A binder for this site had to cover exposed hydrophobic side chains on strands and loops while also satisfying the charged and hydrogen-bonding groups between them. The target was a DUF397 domain-containing protein from Spongiactinospora, and the binder was a nanobody. All structures and outcomes here were predictions, with no measurements behind them.

Target sequence: MGNNNGRIKVEVSPLGTGRWLRIWEISDPTSAGVHMSRAGFTTWLEAVKEGAFTPEEHYDLLRLNIGDLVAGARTTVVTTPASWKRFVADAEKGHFDEYTART

Starting nanobody: QVQLQESGGGLVAAGGSLRLSCAASGNVDSIEIIGWYRQAPGKERELVASIVSFGQTLYADSVKGRFTISRDNAKNTVYLAMASLKPEDTAVYYCAAMSKDNDSDDVTDPEGYDYWGQGTQVTVSS

In silico complex, binder last:
């Protein structure tokens, strides 16, 4: 049985002033992840739900080049196809909607 | 209060390089984001690059791979190294900073930035 403990986690970042979300692959505990503002995350999450965002393939892993300027981000989250498929499914179910821009 | 002073602008041939500097003074510990906007005539001010207090950088897609932002904390100075310059990079470049006390959710919106330098002209000739 393969190990499928990997997952993309979204959380309020411990860094900065609370406006930042951290996105990271939990199976890689050395990953710093990407820190995005809630506005940047809102834009990206909508693109994910619409199928407009495609991770970069690198061997058997995926690279998420994401940030507040999505195409311009220099920070990458490295994840697996399994983690990504789970993330997309959860996003479509609204599981991350609580993290979108504050109201 | 924070004061920002840019330097390093000028005229350069296409394909050339420049390095801009932004020296910050005053209550510099209050800065969460510092970076560069640019404005060409008749266009809106757009984010070029910024660096967050915890070290993460942001770049506009149009400059990715050509521009590098860096910070020298001992000098409270942020640099924009610009390479492979194109005529469309011609603009006034502004240093701008967002305070930790600012409640903006959109770190790319110029209206959310509290402090601005006077600007430095960069002109790229063909």
């Amino acid at each position: 049985m393969g190990n499928n403990n990997g997952r993309i986690k979204v959380e309020v970042s411990p860094l900065g002033t609370g406006r930042w979300l951290r996105i990271w692959e939990i199976s890689d505990p050395t990953s710093a992840g990407v820190h995005m503002s809630r506005a940047g995350f809102t834009t990206w999450l909508e693109a994910v739900k619409e199928g407009a965002f495609t991770p970069e393939e690198h061997y058997d892993l995926l690279r998420l080049n994401i940030g507040d300027l999505v195409a311009g981000a220099r920070t990458t989250v490295v994840t697996t196809p399994a983690s990504w498929k789970r993330f997309v499914a959860d996003a479509e179910k609204g599981h991350f909607d609580e993290y979108t821009a504050r109201t | 209060q924070v004061q920002l002073q840019e330097s390093g602008g000028g005229l350069v041939a296409a394909g050339g390089s420049l390095r801009l500097s932004c020296a910050a003074s005053g209550n510099v510990d209050s800065i969460e984001i510092i970076g560069w906007y640019r404005q060409a005539p008749g266009k809106e001010r757009e984010l070029v690059a910024s660096i967050v207090s915890f070290g993460q950088t942001l770049y506009a897609d149009s400059v990715k791979g050509r521009f590098t932002i860096s910070r020298d904390n001992a000098k409270n100075t942020v640099y924009l190294a610009m390479a492979s310059l194109k005529p469309e990079d011609t603009a006034v470049y502004y240093c701008a900073a967002m305070s930790k006390d600012n409640d903006s959710d959109d770190v790319t919106d110029p209206e959310g930035y509290d402090y601005w330098g006077q600007g430095t002209q960069v002109t790229v000739s063909s």

Numbering ran sequentially along each chain, without an antibody scheme. Residues belong to the binder unless marked as the target's. Each step was compared with the parent sequence, the best design up to that point.

The first step was N102Q+D105T+V107K, all in CDR3. N102 had a backbone hydrogen bond to target R19, D105 bonded to target S37 and A39 and salt-bridged target R102, and V107 lay against target W20, S37 and D68. The complex was predicted to form less readily, and no reliable pose emerged. Losing an acid and putting a charge beside tryptophan were both plausible costs.

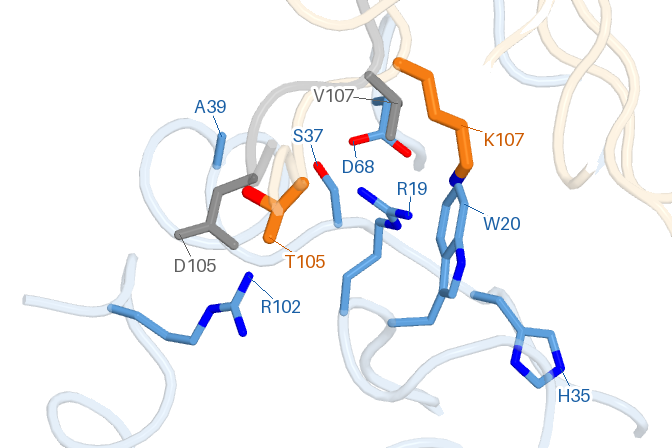
D105T and V107K on the parent's pose near target W20 and R102, with old side chains gray, new ones orange and target residues blue. The close-ups each come from a single predicted structure, whose polar contacts are dashed; the text goes by what most predictions agree on, which may be fewer bonds.

S50H+Y59M+N102S changed two CDR2 residues, S50 without steady contact and Y59 against target R74, along with N102. The predicted effect on binding was favorable, and this became the parent sequence. H50 made no steady contact, M59 grazed target L69, and S102 kept the backbone bond. New packing of L58 on target L69 and M98 on target R19 may have supplied the gain.

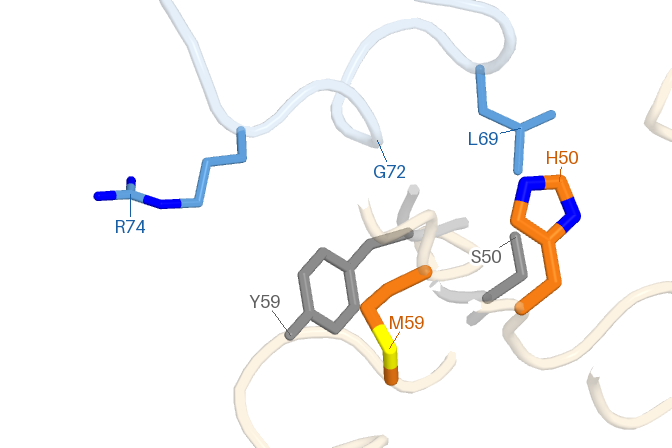
Y59M and S50H with target L69, G72 and R74.

V52P+S102K+D105N altered V52, which touched target W20, and the CDR3 residues bonded to target R19, S37, A39 and R102. The variant ranked far below the parent as a predicted binder and had no dependable pose. Proline could have distorted CDR2, while the other substitutions added net positive charge near target arginines.

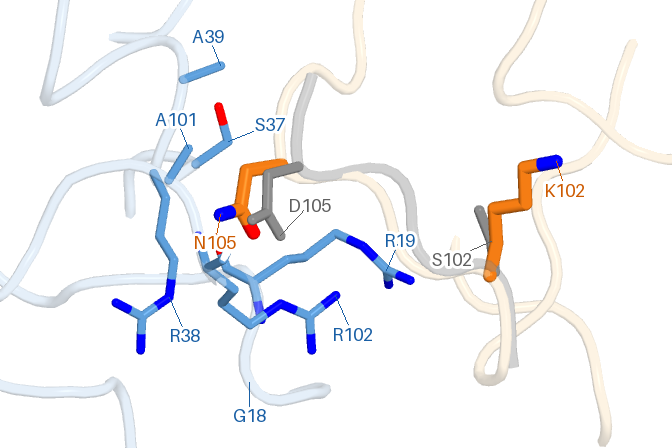
D105N and S102K on the parent's pose, near target R19 and R102.

In Q56F+M59Y+S104Y, Q56 had packed on target H35 and bonded to its backbone, M59 had grazed target L69, and S104 had a backbone bond to target R19. The complex was expected to form far less readily, and its geometry was uncertain. Phenylalanine's inability to replace glutamine's hydrogen bond was one possible cause.

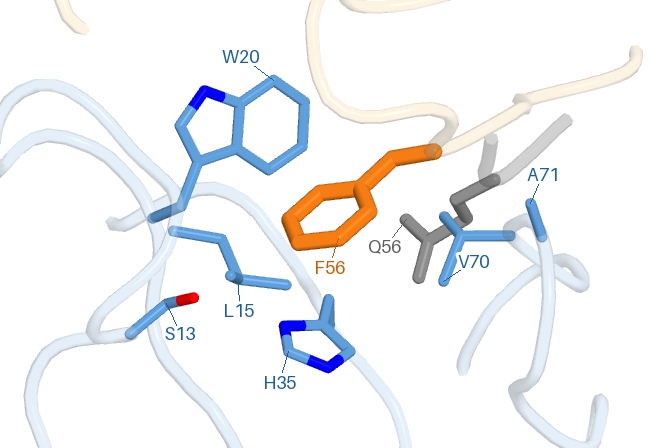
Q56F with target W20 and H35.

E32D+I33M+Q56F combined that substitution beside target H35 with two in CDR1. E32 had hydrogen-bonded to target T17 and W20 and salt-bridged target R19, while I33 touched target W20. The computed effect on binding was strongly unfavorable. With no trustworthy pose, the blame could not be divided, although Q56F was shared with the previous step.

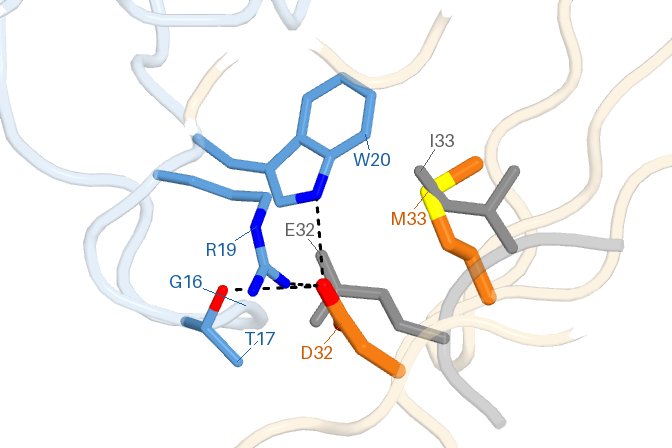
E32D and I33M with target T17, R19 and W20.

T57L+T108V replaced two threonines, one in CDR2 without steady contact and one in CDR3 against target L69. The variant ranked above the parent as a predicted binder and replaced it. L57 still had no steady partner, but V108 packed on both D68 and L69 of the target. Exchanging a hydroxyl for a methyl probably suited the neighboring leucine, though neither substitution was tried alone.

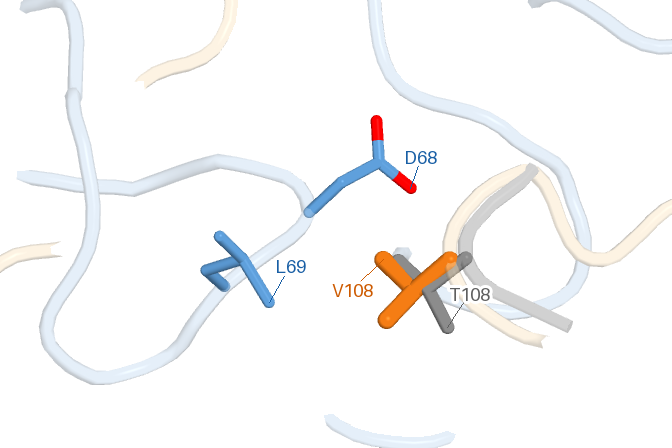
T108V with target D68 and L69.

Q56N+D106S shortened the residues touching target H35 and A39, respectively. The complex was predicted to form less readily. N56 kept the hydrogen bond but lost the packing, S106 only brushed target A39, and V108 left target D68. The shorter side chains seemed to cover too little surface.

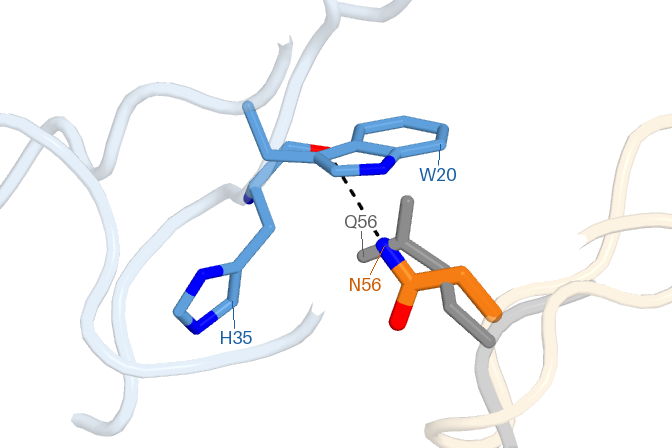
Q56N with target W20 and H35.

H50S+L57T+M59Y restored three starting residues. H50 and L57 had no steady contacts, whereas M59 now packed on target A73 and shared a backbone hydrogen bond with it. The modelled effect on binding was strongly unfavorable. Y59 merely grazed target L69, and L58 lost its packing there, suggesting that the parent's CDR2 fitted this target loop better.

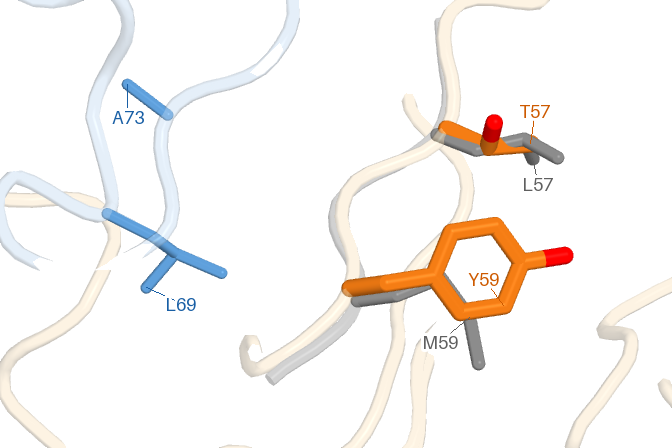
M59Y and L57T with target L69 and A73.

L58G+S99P+D106S removed a leucine lying against target D68, L69 and A73, and changed light contact with target R19 at position 99 and packing on target A39 at 106. Predicted binding ranked alongside the parent, which was retained. Framework L47 and CDR2 H50 now packed on target L69, perhaps offsetting the missing leucine and the contacts lost by M98, V107 and V108.

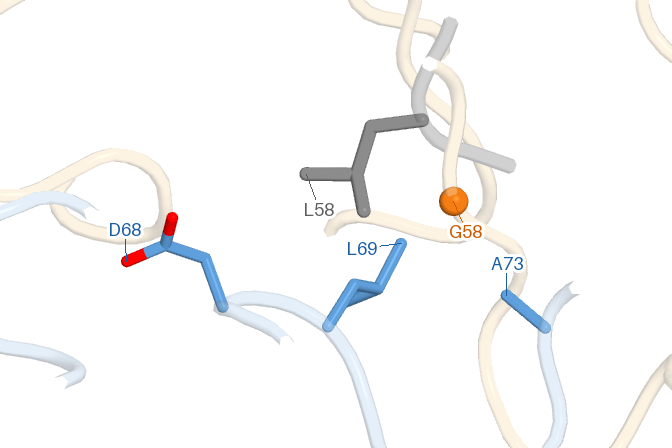
L58G with target D68, L69 and A73.

F54M+L58F+S99T revisited positions 58 and 99, by target L69 and R19, and replaced the CDR2 ring nestled among target L15, G16, W20 and H35. The complex was expected to form far less readily, and no clear pose was found. Flexible methionine may have been a poor substitute for a flat ring.

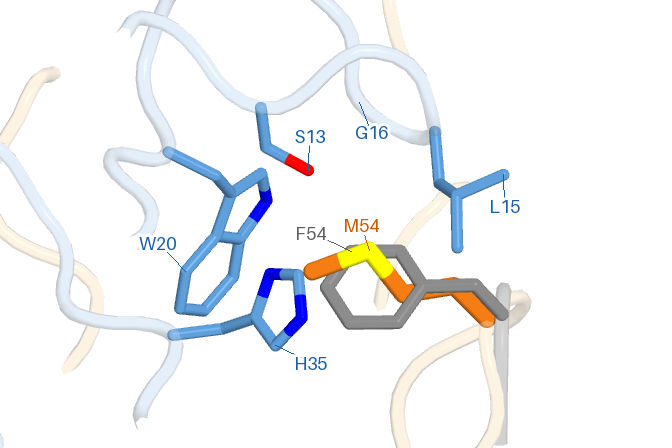
F54M with target L15, G16, W20 and H35.

S53Y+F54L+V107A enlarged a serine without steady contact and shrank two residues touching target W20. The predicted effect on binding was strongly unfavorable, with the binder's placement unresolved. Less hydrophobic cover for the tryptophan was a likely reason.

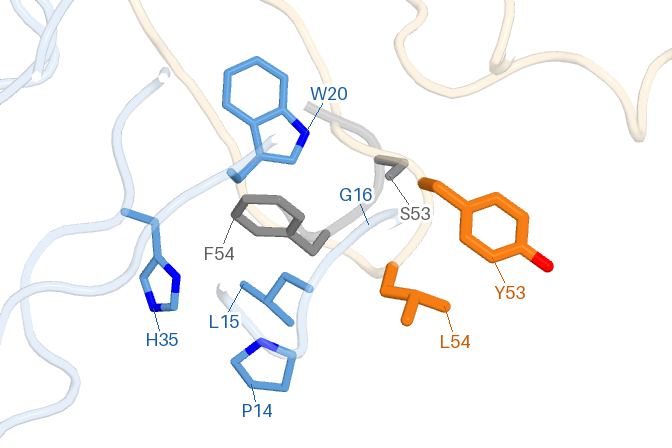
F54L and S53Y with target L15, W20 and H35.

E32Q+F54S+M98Y changed the acid paired with target R19, the ring on target W20, and the methionine against target R19. The variant ranked far below the parent in predicted binding and lacked a settled pose. Giving up both a salt bridge and aromatic packing could explain this.

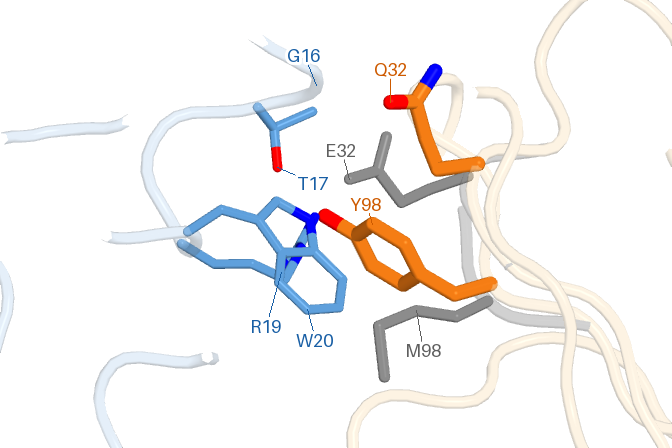
E32Q and M98Y on the parent's pose, with target R19 and W20.

E32D+L58G+S99P shortened the acid contacting target T17, R19 and W20, removed the leucine on target D68, L69 and A73, and changed the serine grazing target R19. The complex was predicted to form more readily, and this became the parent sequence.

D32 let go of target T17 but kept the salt bridge and the bond to target W20, and the P99 backbone bonded to target R19. L47 and H50 packed on target L69, and M59 made a backbone bond with target A71, although D61 and V108 lost their packing. Glycine may have let the target loop settle closer. The earlier L58G+S99P variant had only tied, so gaining D32, keeping D106, or both appeared to matter. E32D had also been in a losing step, so its value probably depended on its partners.

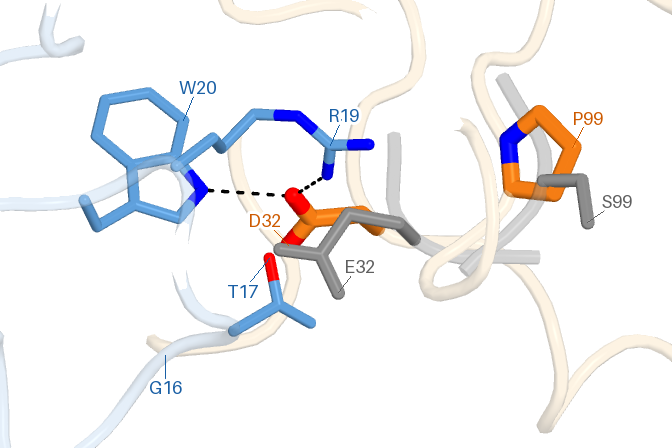
E32D and S99P with target T17, R19 and W20.

D32E+H50S+M59Y reverted the acid at target R19 and W20 and the residues meeting target L69 and A71. The computed effect on binding was strongly unfavorable. E32 kept the acid's bonds, but S50 only skimmed target L69, Y59 lacked the backbone bond, and M98 and V107 lost contacts. A looser fit against the target loop seemed likely.

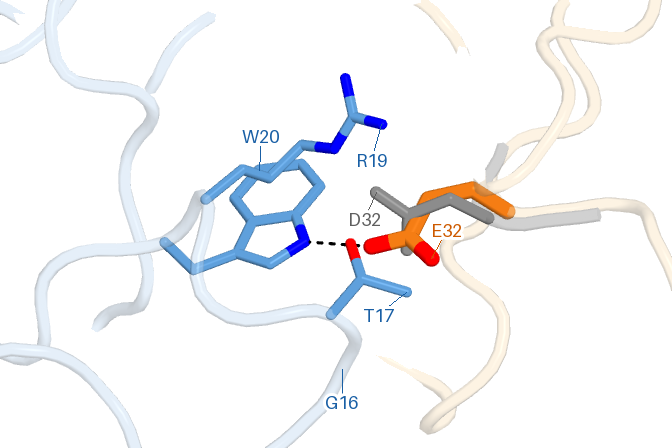
D32E with target T17, R19 and W20.

D32E+Q56F+L57T changed that same acid, the glutamine bonded to target H35, and a leucine brushing target L69, G72 and A73. The variant ranked far below the parent as a predicted binder. E32 regained target T17, but F56 packed on target H35 without a hydrogen bond, and M59 and P99 lost their backbone bonds. Packing alone apparently could not replace these polar links.

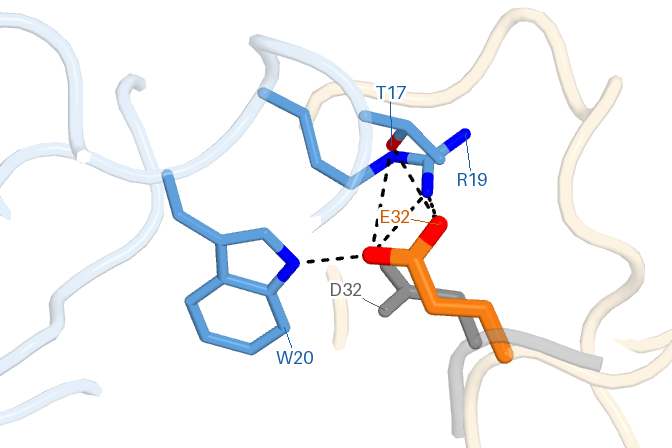
D32E beside target T17, R19 and W20.

M98P+D103S+S104T altered CDR3 where M98 lay on target R19, D103 grazed target R102, and the S104 backbone bonded to both arginines. The complex was expected to form far less readily, and no credible pose resulted. Proline and branched threonine may have disturbed the loop's shape.

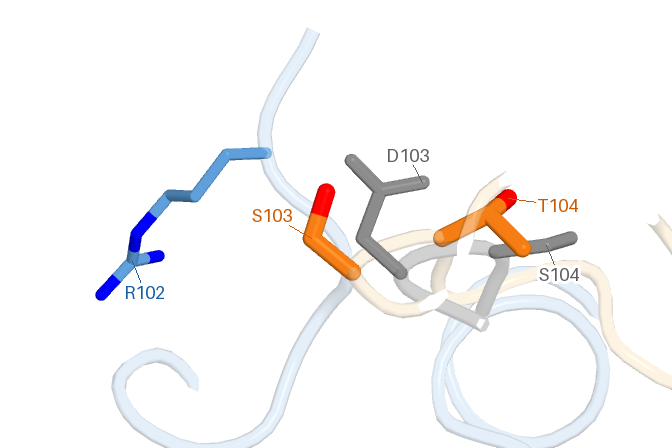
S104T and D103S with target R102.

D32E+M59Y+S104D changed residues bonded to target R19 and W20, to target A71, and to both target arginines, respectively. The predicted effect on binding was unfavorable. E32 added contacts, Y59 bonded to the backbone of target V70 instead, and D104 kept only the bond to target R19. As in the other D32E variants, M98 lost target R19, hinting that the longer acid disturbed packing there.

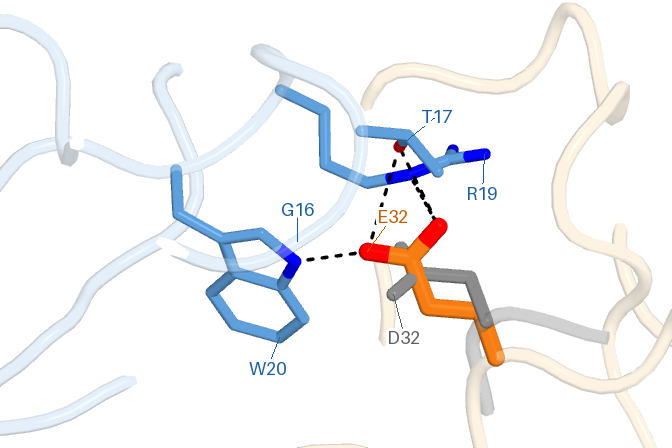
D32E near target G16, T17, R19 and W20.

F54L+S102G+D105Y replaced the ring on target W20, the serine bonded to target R19, and the acid lying among target R19, R38 and R102. Predicted binding ranked far below the parent's, with no reliable pose. Tyrosine could not preserve the salt bridge, which probably compounded the loss of the ring.

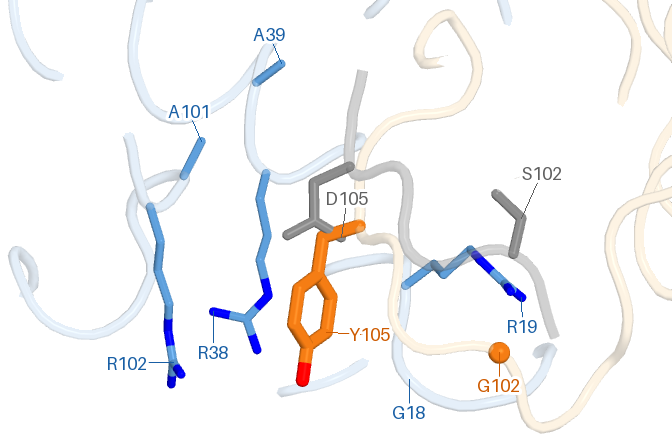
D105Y and S102G with target R19, R38 and R102.

F54L+M59D+S102G repeated the substitutions at target W20 and R19, and put an acid in place of the methionine bonded to target A71. The complex was predicted to form far less readily, again without a secure pose. D105 was intact, so keeping it was evidently not enough to rescue these changes.

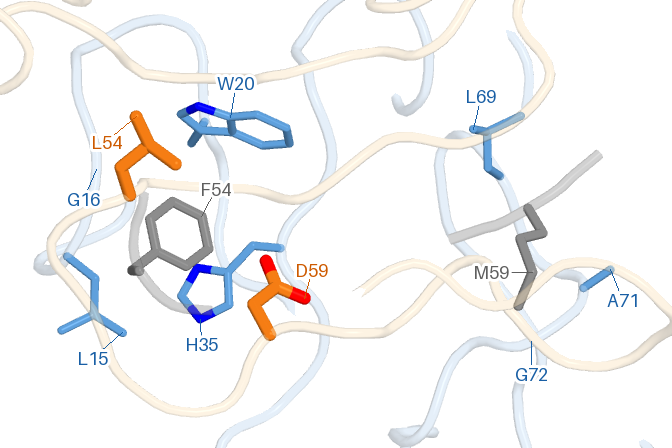
F54L and M59D on the parent's pose, with target W20, H35, L69 and A71.

The best design carried E32D+S50H+T57L+L58G+Y59M+S99P+N102S+T108V. It had a confidently modelled interface and ranked far above the start in predicted binding.

Final nanobody: QVQLQESGGGLVAAGGSLRLSCAASGNVDSIDIIGWYRQAPGKERELVAHIVSFGQLGMADSVKGRFTISRDNAKNTVYLAMASLKPEDTAVYYCAAMPKDSDSDDVVDPEGYDYWGQGTQVTVSS

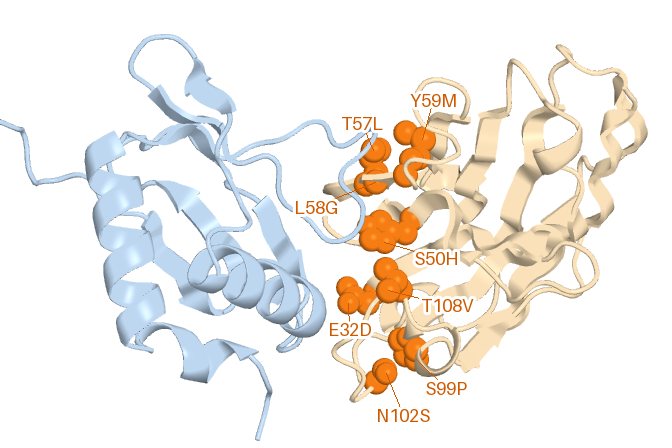
The final complex, with the target pale blue, the binder pale orange and substituted side chains as orange spheres.

Overall, the predictions favored hydrophobic cover for target W20 from I33, V52, F54 and V107, with glutamine at 56 both packing on and bonding to target H35. Around the target's arginines they favored aspartate at 32 and 105, methionine at 98, and backbone bonds from P99, S102 and S104. Along the target's L69 to A71 loop they favored L47, H50 and M59, with glycine tolerated at 58. Changes to avoid were replacing F54 or D105, putting phenylalanine at 56, restoring tyrosine at 59, and adding lysine at 102 or 107. Because substitutions always came in groups, these preferences remained inferences about individual positions.